The target is a CYTH domain-containing protein from a marine sediment metagenome.

Target sequence: MAIEIERKFLVDDQKIDLNKVLPDPSAVTEIKQAFIVAQPDVNVRVRTYCQWPYRIPPRAELAVKIGTGPIRNEYEQPMDLAEAEELLKKYPSIHKIRYIFHIENSARYWEVDKFLDAHEGLWLAEIELGSLDEEIELPDWIGEEVTWNAEYYNCNLAK

Starting binder sequence: NESQEEKIREVRRILRKIIDFMKKNNIPEDDKKMLLREIKEAFEKEGLSEEILDKIIKELLEEQ

The predicted pose of the binder on its target:
């Protein structure tokens, strides 16, 4: 359905200021996701979303991503929350907190993920773009680009 | 045995969701073939034979 073009970076969490995000509770989301299929060209995943504070009901979705690297075809649809939670217990999974950082005078925004549990201490940032060569200004909390580093693919981080 | 039968039922449920998903999203034929191949490989690693998986997939595709 949709073509997704993303670049991914390590984050220097010592420089990031969460106070710029926390006043907007919709900008902070707890995400759990499991990979039913984690192959180089194909991911089939289940994801749950919980927002802080929990005044918005949690939701779940099933997604299929086709392609390798930063450009992928992504298909998504809602799914039953209880089924998603059951699958989260059975398949390799990730647990993270996502923070949305808006960019002044731009429709672009950073998705900054703080990983929990097995990857505690890891922070990654992603930005969705119109093309891979779109110019972006990198905040001082953005570190090494890892867009093509398979070590940091979500399916490879899942435990 | 009963544990294997439970695994087959679980996998059939997941495959049905994925096949229904492919239909609803009008996934291109080449992508469907790749997706089904990769799913079959993933479930073979979970312990199901290729023969069982081929049968389940065929049955689910024919229901549509």
């Amino acid at each position: 359905m949709a073509i997704e073009i993303e670049r991914k970076f390590l984050v220097d969490d010592q420089k990031i200021d969460l106070n710029k995000v926390l006043p907007d509770p919709s900008a902070v989301t707890e995400i759990k996701q499991a990979f039913i299929v984690a192959q180089p060209d194909v991911n089939v995943r289940v994801r749950t979303y919980c927002q802080w504070p929990y005044r918005i009901p949690p939701r779940a979705e099933l997604a299929v991503k086709i392609g390798t690297g930063p450009i992928r075809n992504e298909y998504e649809q809602p799914m039953d929350l209880a089924e998603a939670e059951e699958l989260l217990k059975k398949y390799p999974s990730i647990h993270k907190i996502r923070y949305i950082f808006h960019i002044e005078n731009s429709a672009r925004y950073w998705e900054v993920d703080k990983f929990l549990d097995a990857h505690e201490g890891l922070w990654l940032a992603e930005i969705e773009l119109g093309s891979l060569d779109e110019e972006i200004e990198l905040p001082d909390w953005i570190g090494e680009e890892v867009t093509w580093n398979a070590e940091y693919y979500n399916c490879n981080l899942a435990k | 045995n009963e544990s294997q039968e439970e695994k087959i039922r679980e996998v059939r449920r997941i495959l049905r969701k994925i096949i229904d998903f492919m239909k609803k999203n009008n996934i291109p034929e080449d992508d469907k073939k790749m997706l089904l191949r990769e799913i079959k490989e993933a479930f073979e690693k979970e312990g199901l034979s290729e023969e069982i998986l081929d049968k389940i997939i065929k049955e689910l595709l024919e229901e549509q």

All structures and outcomes here are computed rather than measured, and real binding may differ.

## Round 1

Does Leu35→Arg damage the interface?

Prediction: Yes, binding likely suffers greatly. Leu35, in the binder's second helix, packs against target Val64. Arginine instead reaches Met1, Ile66 and Tyr75, and the binder shifts, gaining some contacts but losing nonpolar ones made by its Ile14 and Ile18. A long, charged side chain probably fits this hydrophobic spot poorly.

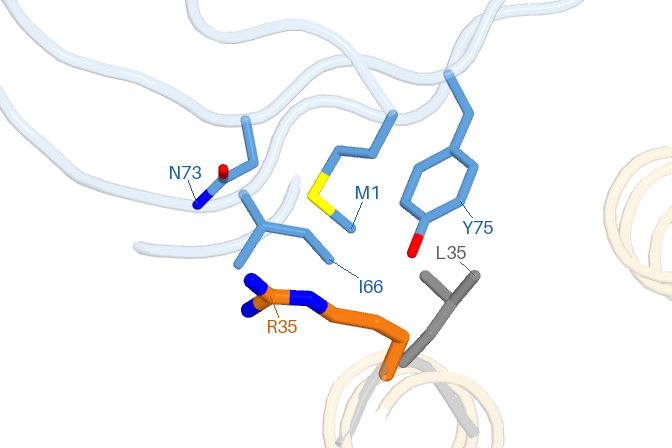
Leu35→Arg near target Met1, Ile66 and Tyr75, overlaid in the new pose, with the old side chain gray, the new orange and target residues blue. Throughout, dashed lines are the polar contacts of just the one model drawn; the text counts only contacts that most of the models share.

## Round 2

Should Asn25→Trp/Met34→Trp bind worse than the parent sequence, the best design so far?

Prediction: Yes, far worse. First-helix Asn25 touches target Tyr75 and hydrogen-bonds to Gln77, while second-helix Met34 lies against Asp41 and Val42. With two bulky rings, the binder has no reliable placement, so neither can be blamed individually.

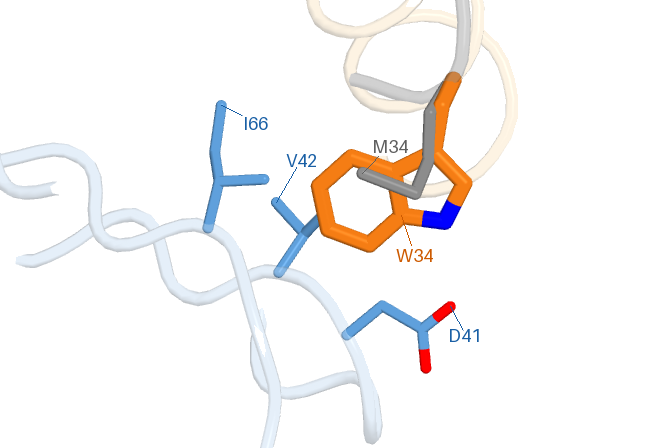
Met34→Trp, overlaid on the parent's pose, near target Asp41, Val42 and Ile66.

## Round 3

Is Asn25→Trp/Lys45→Leu favourable for binding?

Prediction: It is neutral. Trp25 keeps the contact with target Tyr75 but loses the Gln77 hydrogen bond. Second-helix Lys45 only grazes target Gln39, and leucine makes no lasting contact. Tryptophan seems tolerable at 25, casting suspicion on Trp34 in round 2.

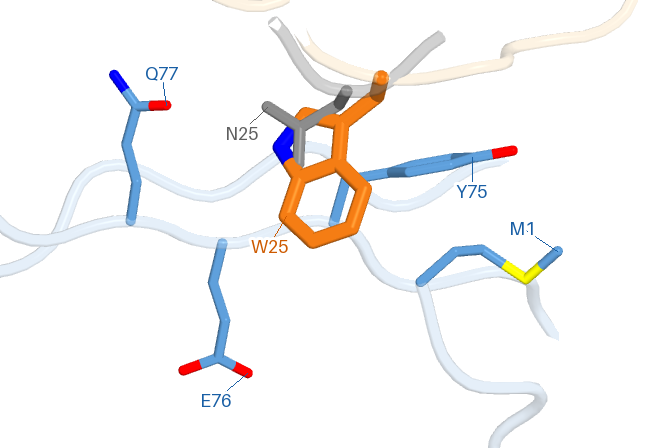
Asn25→Trp near target Tyr75, Glu76 and Gln77.

## Round 4

Is Arg13→Ile/Ile27→Asn a gain-of-binding variant?

Prediction: No, it loses binding. First-helix position 13 has no stable target contact either way. Ile27, in the binder's loop, rests on target Tyr75, whereas asparagine meets Tyr91 in a different binding arrangement. Losing a nonpolar anchor may be responsible, though the pair is not separated.

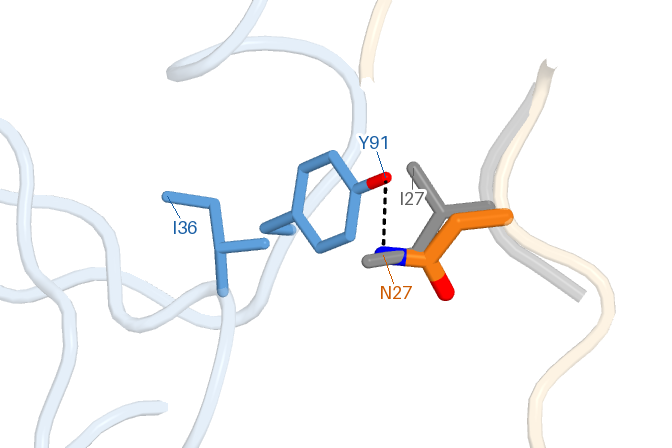
Ile27→Asn, overlaid in the new pose, near target Ile36 and Tyr91.

## Round 5

Does Lys17→Asn/Ile18→Val harm the interface?

Prediction: Yes, binding likely drops sharply. Both first-helix side chains shorten. The salt bridge from Lys17 to target Glu83 becomes a hydrogen bond, and position 18 goes from packing on Val44 to merely brushing it and Leu62. Either loss could matter.

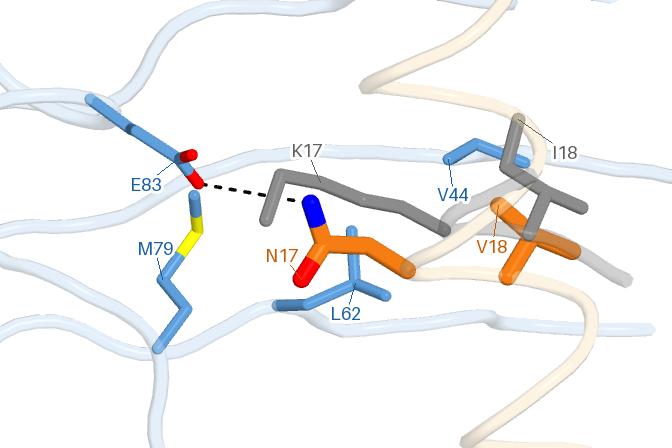
Lys17→Asn/Ile18→Val near target Val44, Leu62 and Glu83.

## Round 6

Would Asp31→Thr/Leu35→Phe bind worse than the parent sequence?

Prediction: Yes, much worse. These second-helix residues originally touch target Ile66 and Val64, respectively, but the variant finds no dependable pose. Crowding at 35 would fit round 1, although threonine may contribute.

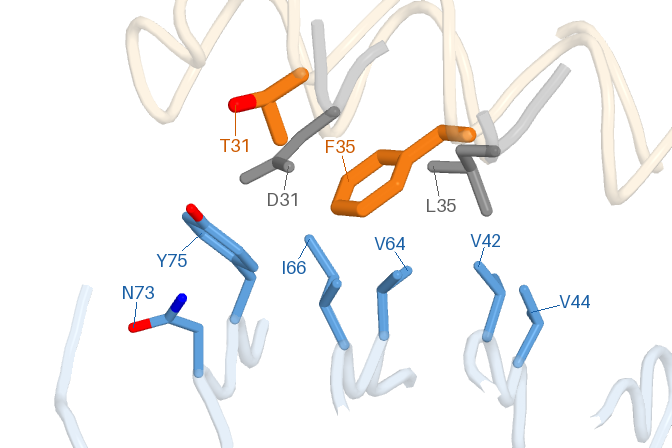
Asp31→Thr/Leu35→Phe near target Val64, Ile66 and Tyr75.

## Round 7

Does Phe43→Tyr favour binding?

Prediction: It neither helps nor harms. Second-helix Phe43 packs against target Ile36, while tyrosine only skims Ile36 and Tyr91. This packing appears to contribute little.

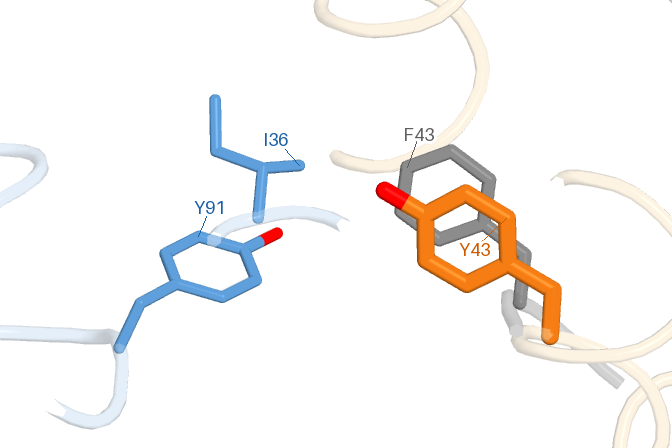
Phe43→Tyr near target Ile36 and Tyr91.

## Round 8

Should Asp31→Glu count as a gain of binding?

Prediction: Yes, it gains binding. Glutamate keeps aspartate's contact with target Ile66, adds packing on Tyr75, and hydrogen-bonds to Asn73 and Tyr75. One extra methylene apparently brings the carboxylate within reach of these polar partners. This variant becomes the parent sequence.

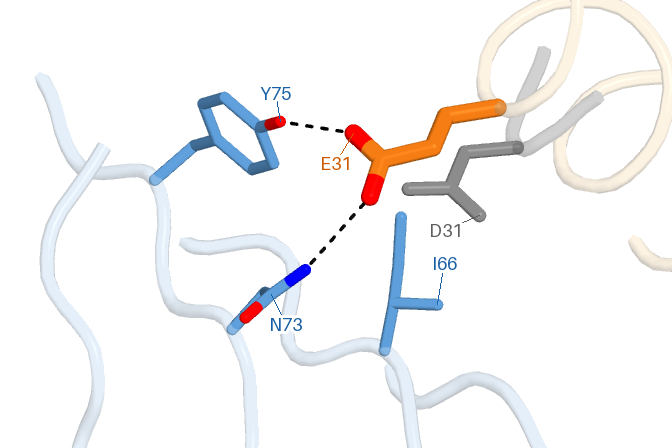
Asp31→Glu near target Ile66, Asn73 and Tyr75.

## Round 9

Does Phe21→Leu/Asn25→Gln weaken the interface?

Prediction: No, binding likely benefits. In the first helix, Leu21 retains phenylalanine's contacts with target Leu62, Val64 and Tyr75 through Gln77, giving up Ala63. Gln25 stays on Tyr75 and swaps the Gln77 hydrogen bond for one to the Glu76 backbone. The pair may sit better along this strand, though neither earns individual credit. Both are carried forward.

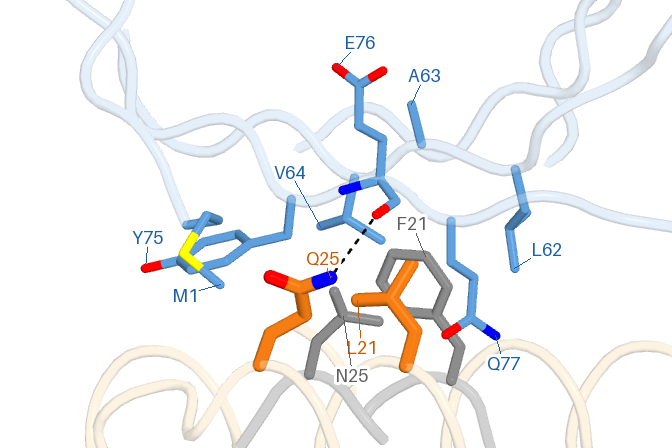
Phe21→Leu/Asn25→Gln near target Leu62, Val64, Tyr75 and Glu76.

## Round 10

Should Glu10→Ile/Glu46→Leu bind less well than the parent sequence?

Prediction: Yes, by a wide margin. First-helix position 10 still touches target Lys90 but loses its salt bridge. Second-helix position 46 loses its hydrogen bond and most of its packing with Tyr91. Nonpolar side chains cannot replace these polar links, which plausibly explains the decline.

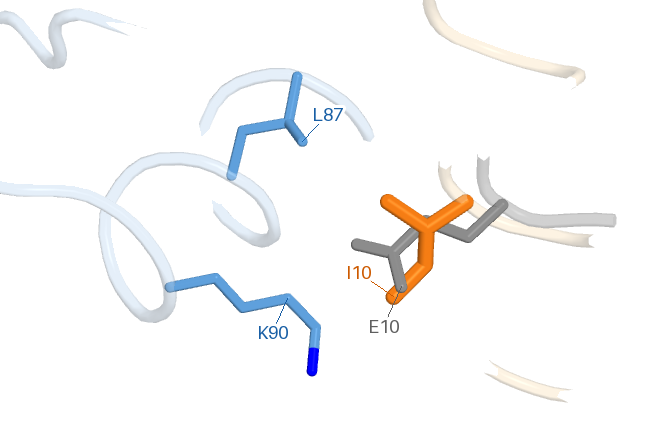
Glu10→Ile near target Leu87 and Lys90.

## Round 11

Is Ile27→Val/Glu38→Leu a favourable change?

Prediction: No, it is strongly unfavourable. In the parent, loop residue Ile27 touches target Tyr75, and second-helix Glu38 lies against Gln39 and Val42, close to the like-charged Asp41. The variant has no trustworthy pose, leaving the cause unresolved.

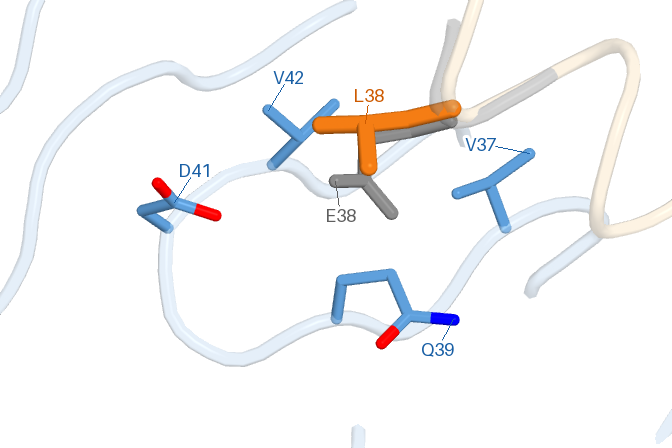
Glu38→Leu, overlaid on the parent's pose, near target Gln39, Asp41 and Val42.

## Round 12

Does Leu21→Met/Phe43→Ala gain binding?

Prediction: No, binding is about unchanged. Flexible, nonpolar Met21 touches the same target residues as leucine. Ala43 gives up target Ile36, again suggesting that this contact is dispensable, although new polar links from binder Glu2 and Glu10 may compensate.

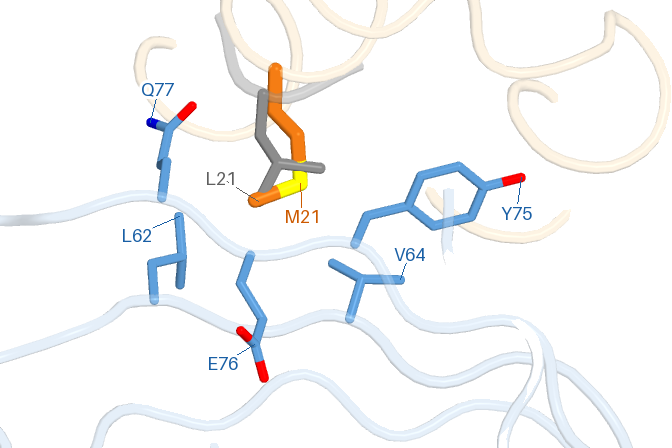
Leu21→Met near target Leu62, Val64 and Tyr75.

## Round 13

Does Gln25→Lys damage the interface?

Prediction: No, binding likely holds. Like glutamine, lysine lies against target Tyr75 and hydrogen-bonds to the Glu76 backbone. The added charge brings no evident benefit, and Gln25 stays.

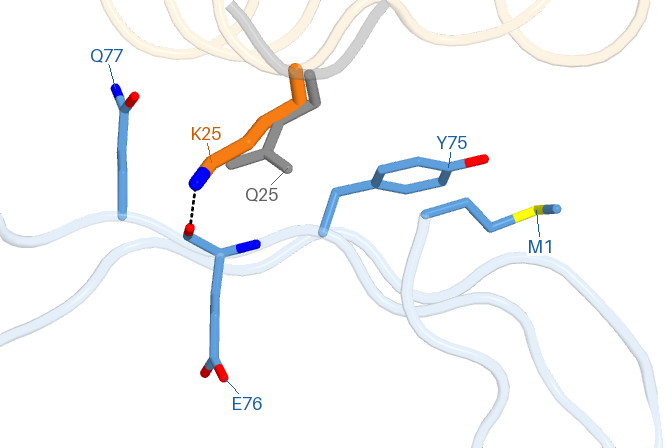
Gln25→Lys near target Tyr75, Glu76 and Gln77.

## Round 14

Would Ile18→Tyr bind worse than the parent sequence?

Prediction: Yes, far worse. Ile18 nestles against target Val44, but with tyrosine no convincing complex emerges. A large ring with a hydroxyl is probably too much for this nonpolar site.

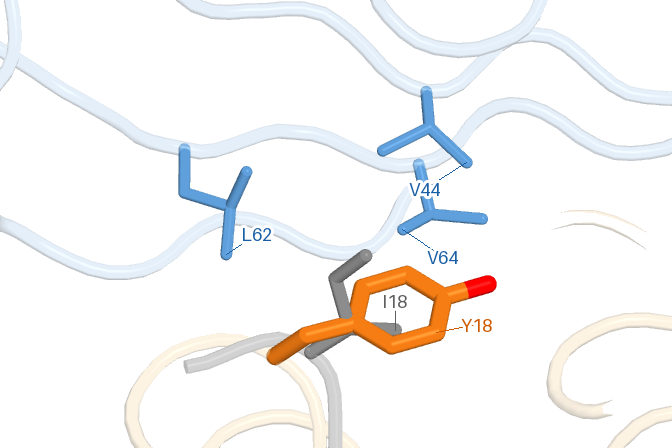
Ile18→Tyr near target Val44, Leu62 and Val64.

## Round 15

Is Glu38→Ile favourable for binding?

Prediction: No, it is very unfavourable. Isoleucine keeps the packing on target Gln39 and Val42 and removes the like-charge pairing with Asp41, so the contacts do not explain the loss. Together with round 11, this suggests that position 38 disfavours nonpolar replacements.

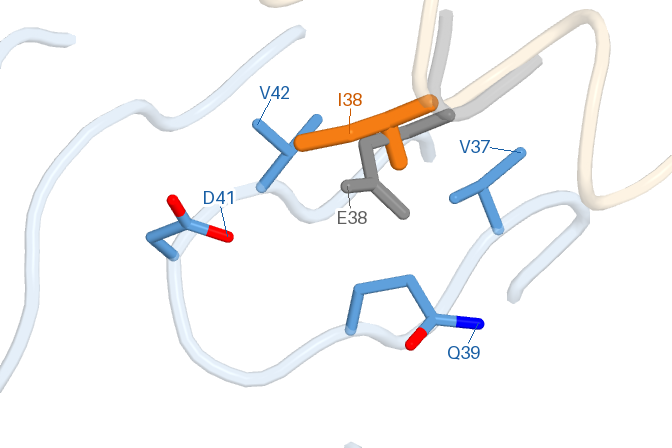
Glu38→Ile near target Gln39, Asp41 and Val42.

## Round 16

Is Ile27→Met/Leu35→Ala a gain-of-binding variant?

Prediction: Yes, it gains binding. Met27 keeps target Tyr75 and reaches Val64, Leu35's former partner, while Ala35 touches Val42. Binder Met34, Glu38 and Ile39 also gain contacts. Alanine may let the second helix settle closer while methionine fills the vacated space, but neither is tested alone. Both join the parent sequence.

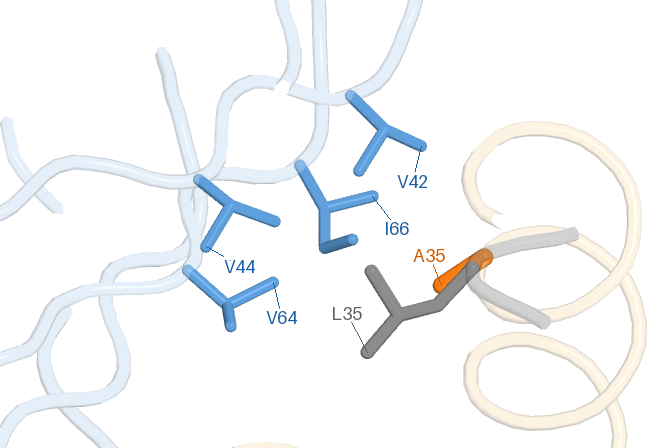
Leu35→Ala near target Val42, Val44 and Val64.

## Round 17

Does Glu31→Leu/Phe43→Leu harm the interface?

Prediction: Yes, binding likely suffers. Leu31 touches target Ile66 but forfeits the hydrogen bonds to Asn73 and Tyr75, while Leu43 loses Ile36. Since position 43 tolerates other substitutions, losing Glu31 is the likelier cause.

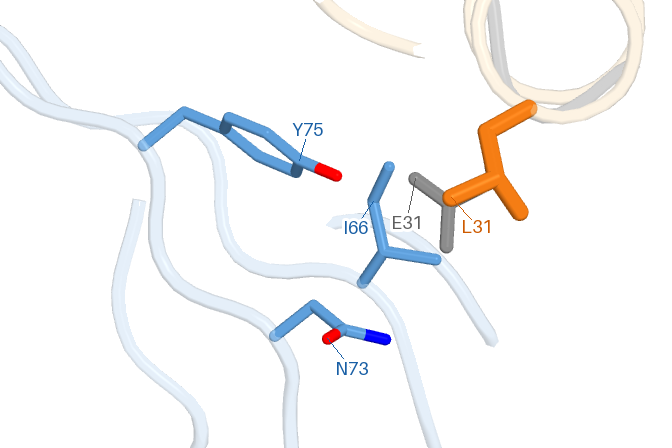
Glu31→Leu near target Ile66, Asn73 and Tyr75.

## What the predictions favor

The best design comes from round 16 and carries Phe21→Leu/Asn25→Gln/Ile27→Met/Asp31→Glu/Leu35→Ala. It is predicted to bind far better than the starting binder, with a confidently modelled interface.

Final binder sequence: NESQEEKIREVRRILRKIIDLMKKQNMPEDEKKMALREIKEAFEKEGLSEEILDKIIKELLEEQ

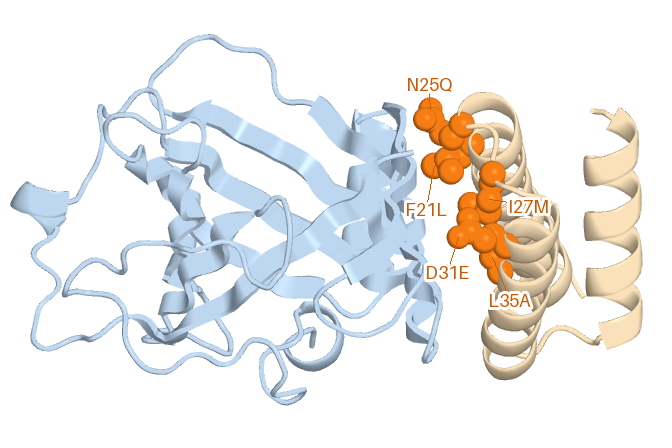
The final complex, with the target pale blue, the binder pale orange and the substituted side chains as orange spheres.

The predictions favor closely fitted nonpolar side chains against the target's strands: binder Ile18 on Val44, leucine or methionine at 21 on Leu62 and Val64, and Met27 on Val64 and Tyr75, paired with a small Ala35. Binder Ile14 and Ile39 extend this packing but are never varied.

Around that core, they favor polar partners. Binder Glu31 hydrogen-bonds to target Asn73 and Tyr75, and Glu38 to Gln39. Binder Glu10, Lys17 and Glu46 pair with target Lys90, Glu83 and Tyr91, respectively, though these three are only changed in combinations.

Binder positions 25 and 43 appear tolerant, with glutamine or lysine equally suitable at 25. The predictions argue against tyrosine at 18, large side chains at 35, probably tryptophan at 34, and replacing the interface glutamates with nonpolar residues.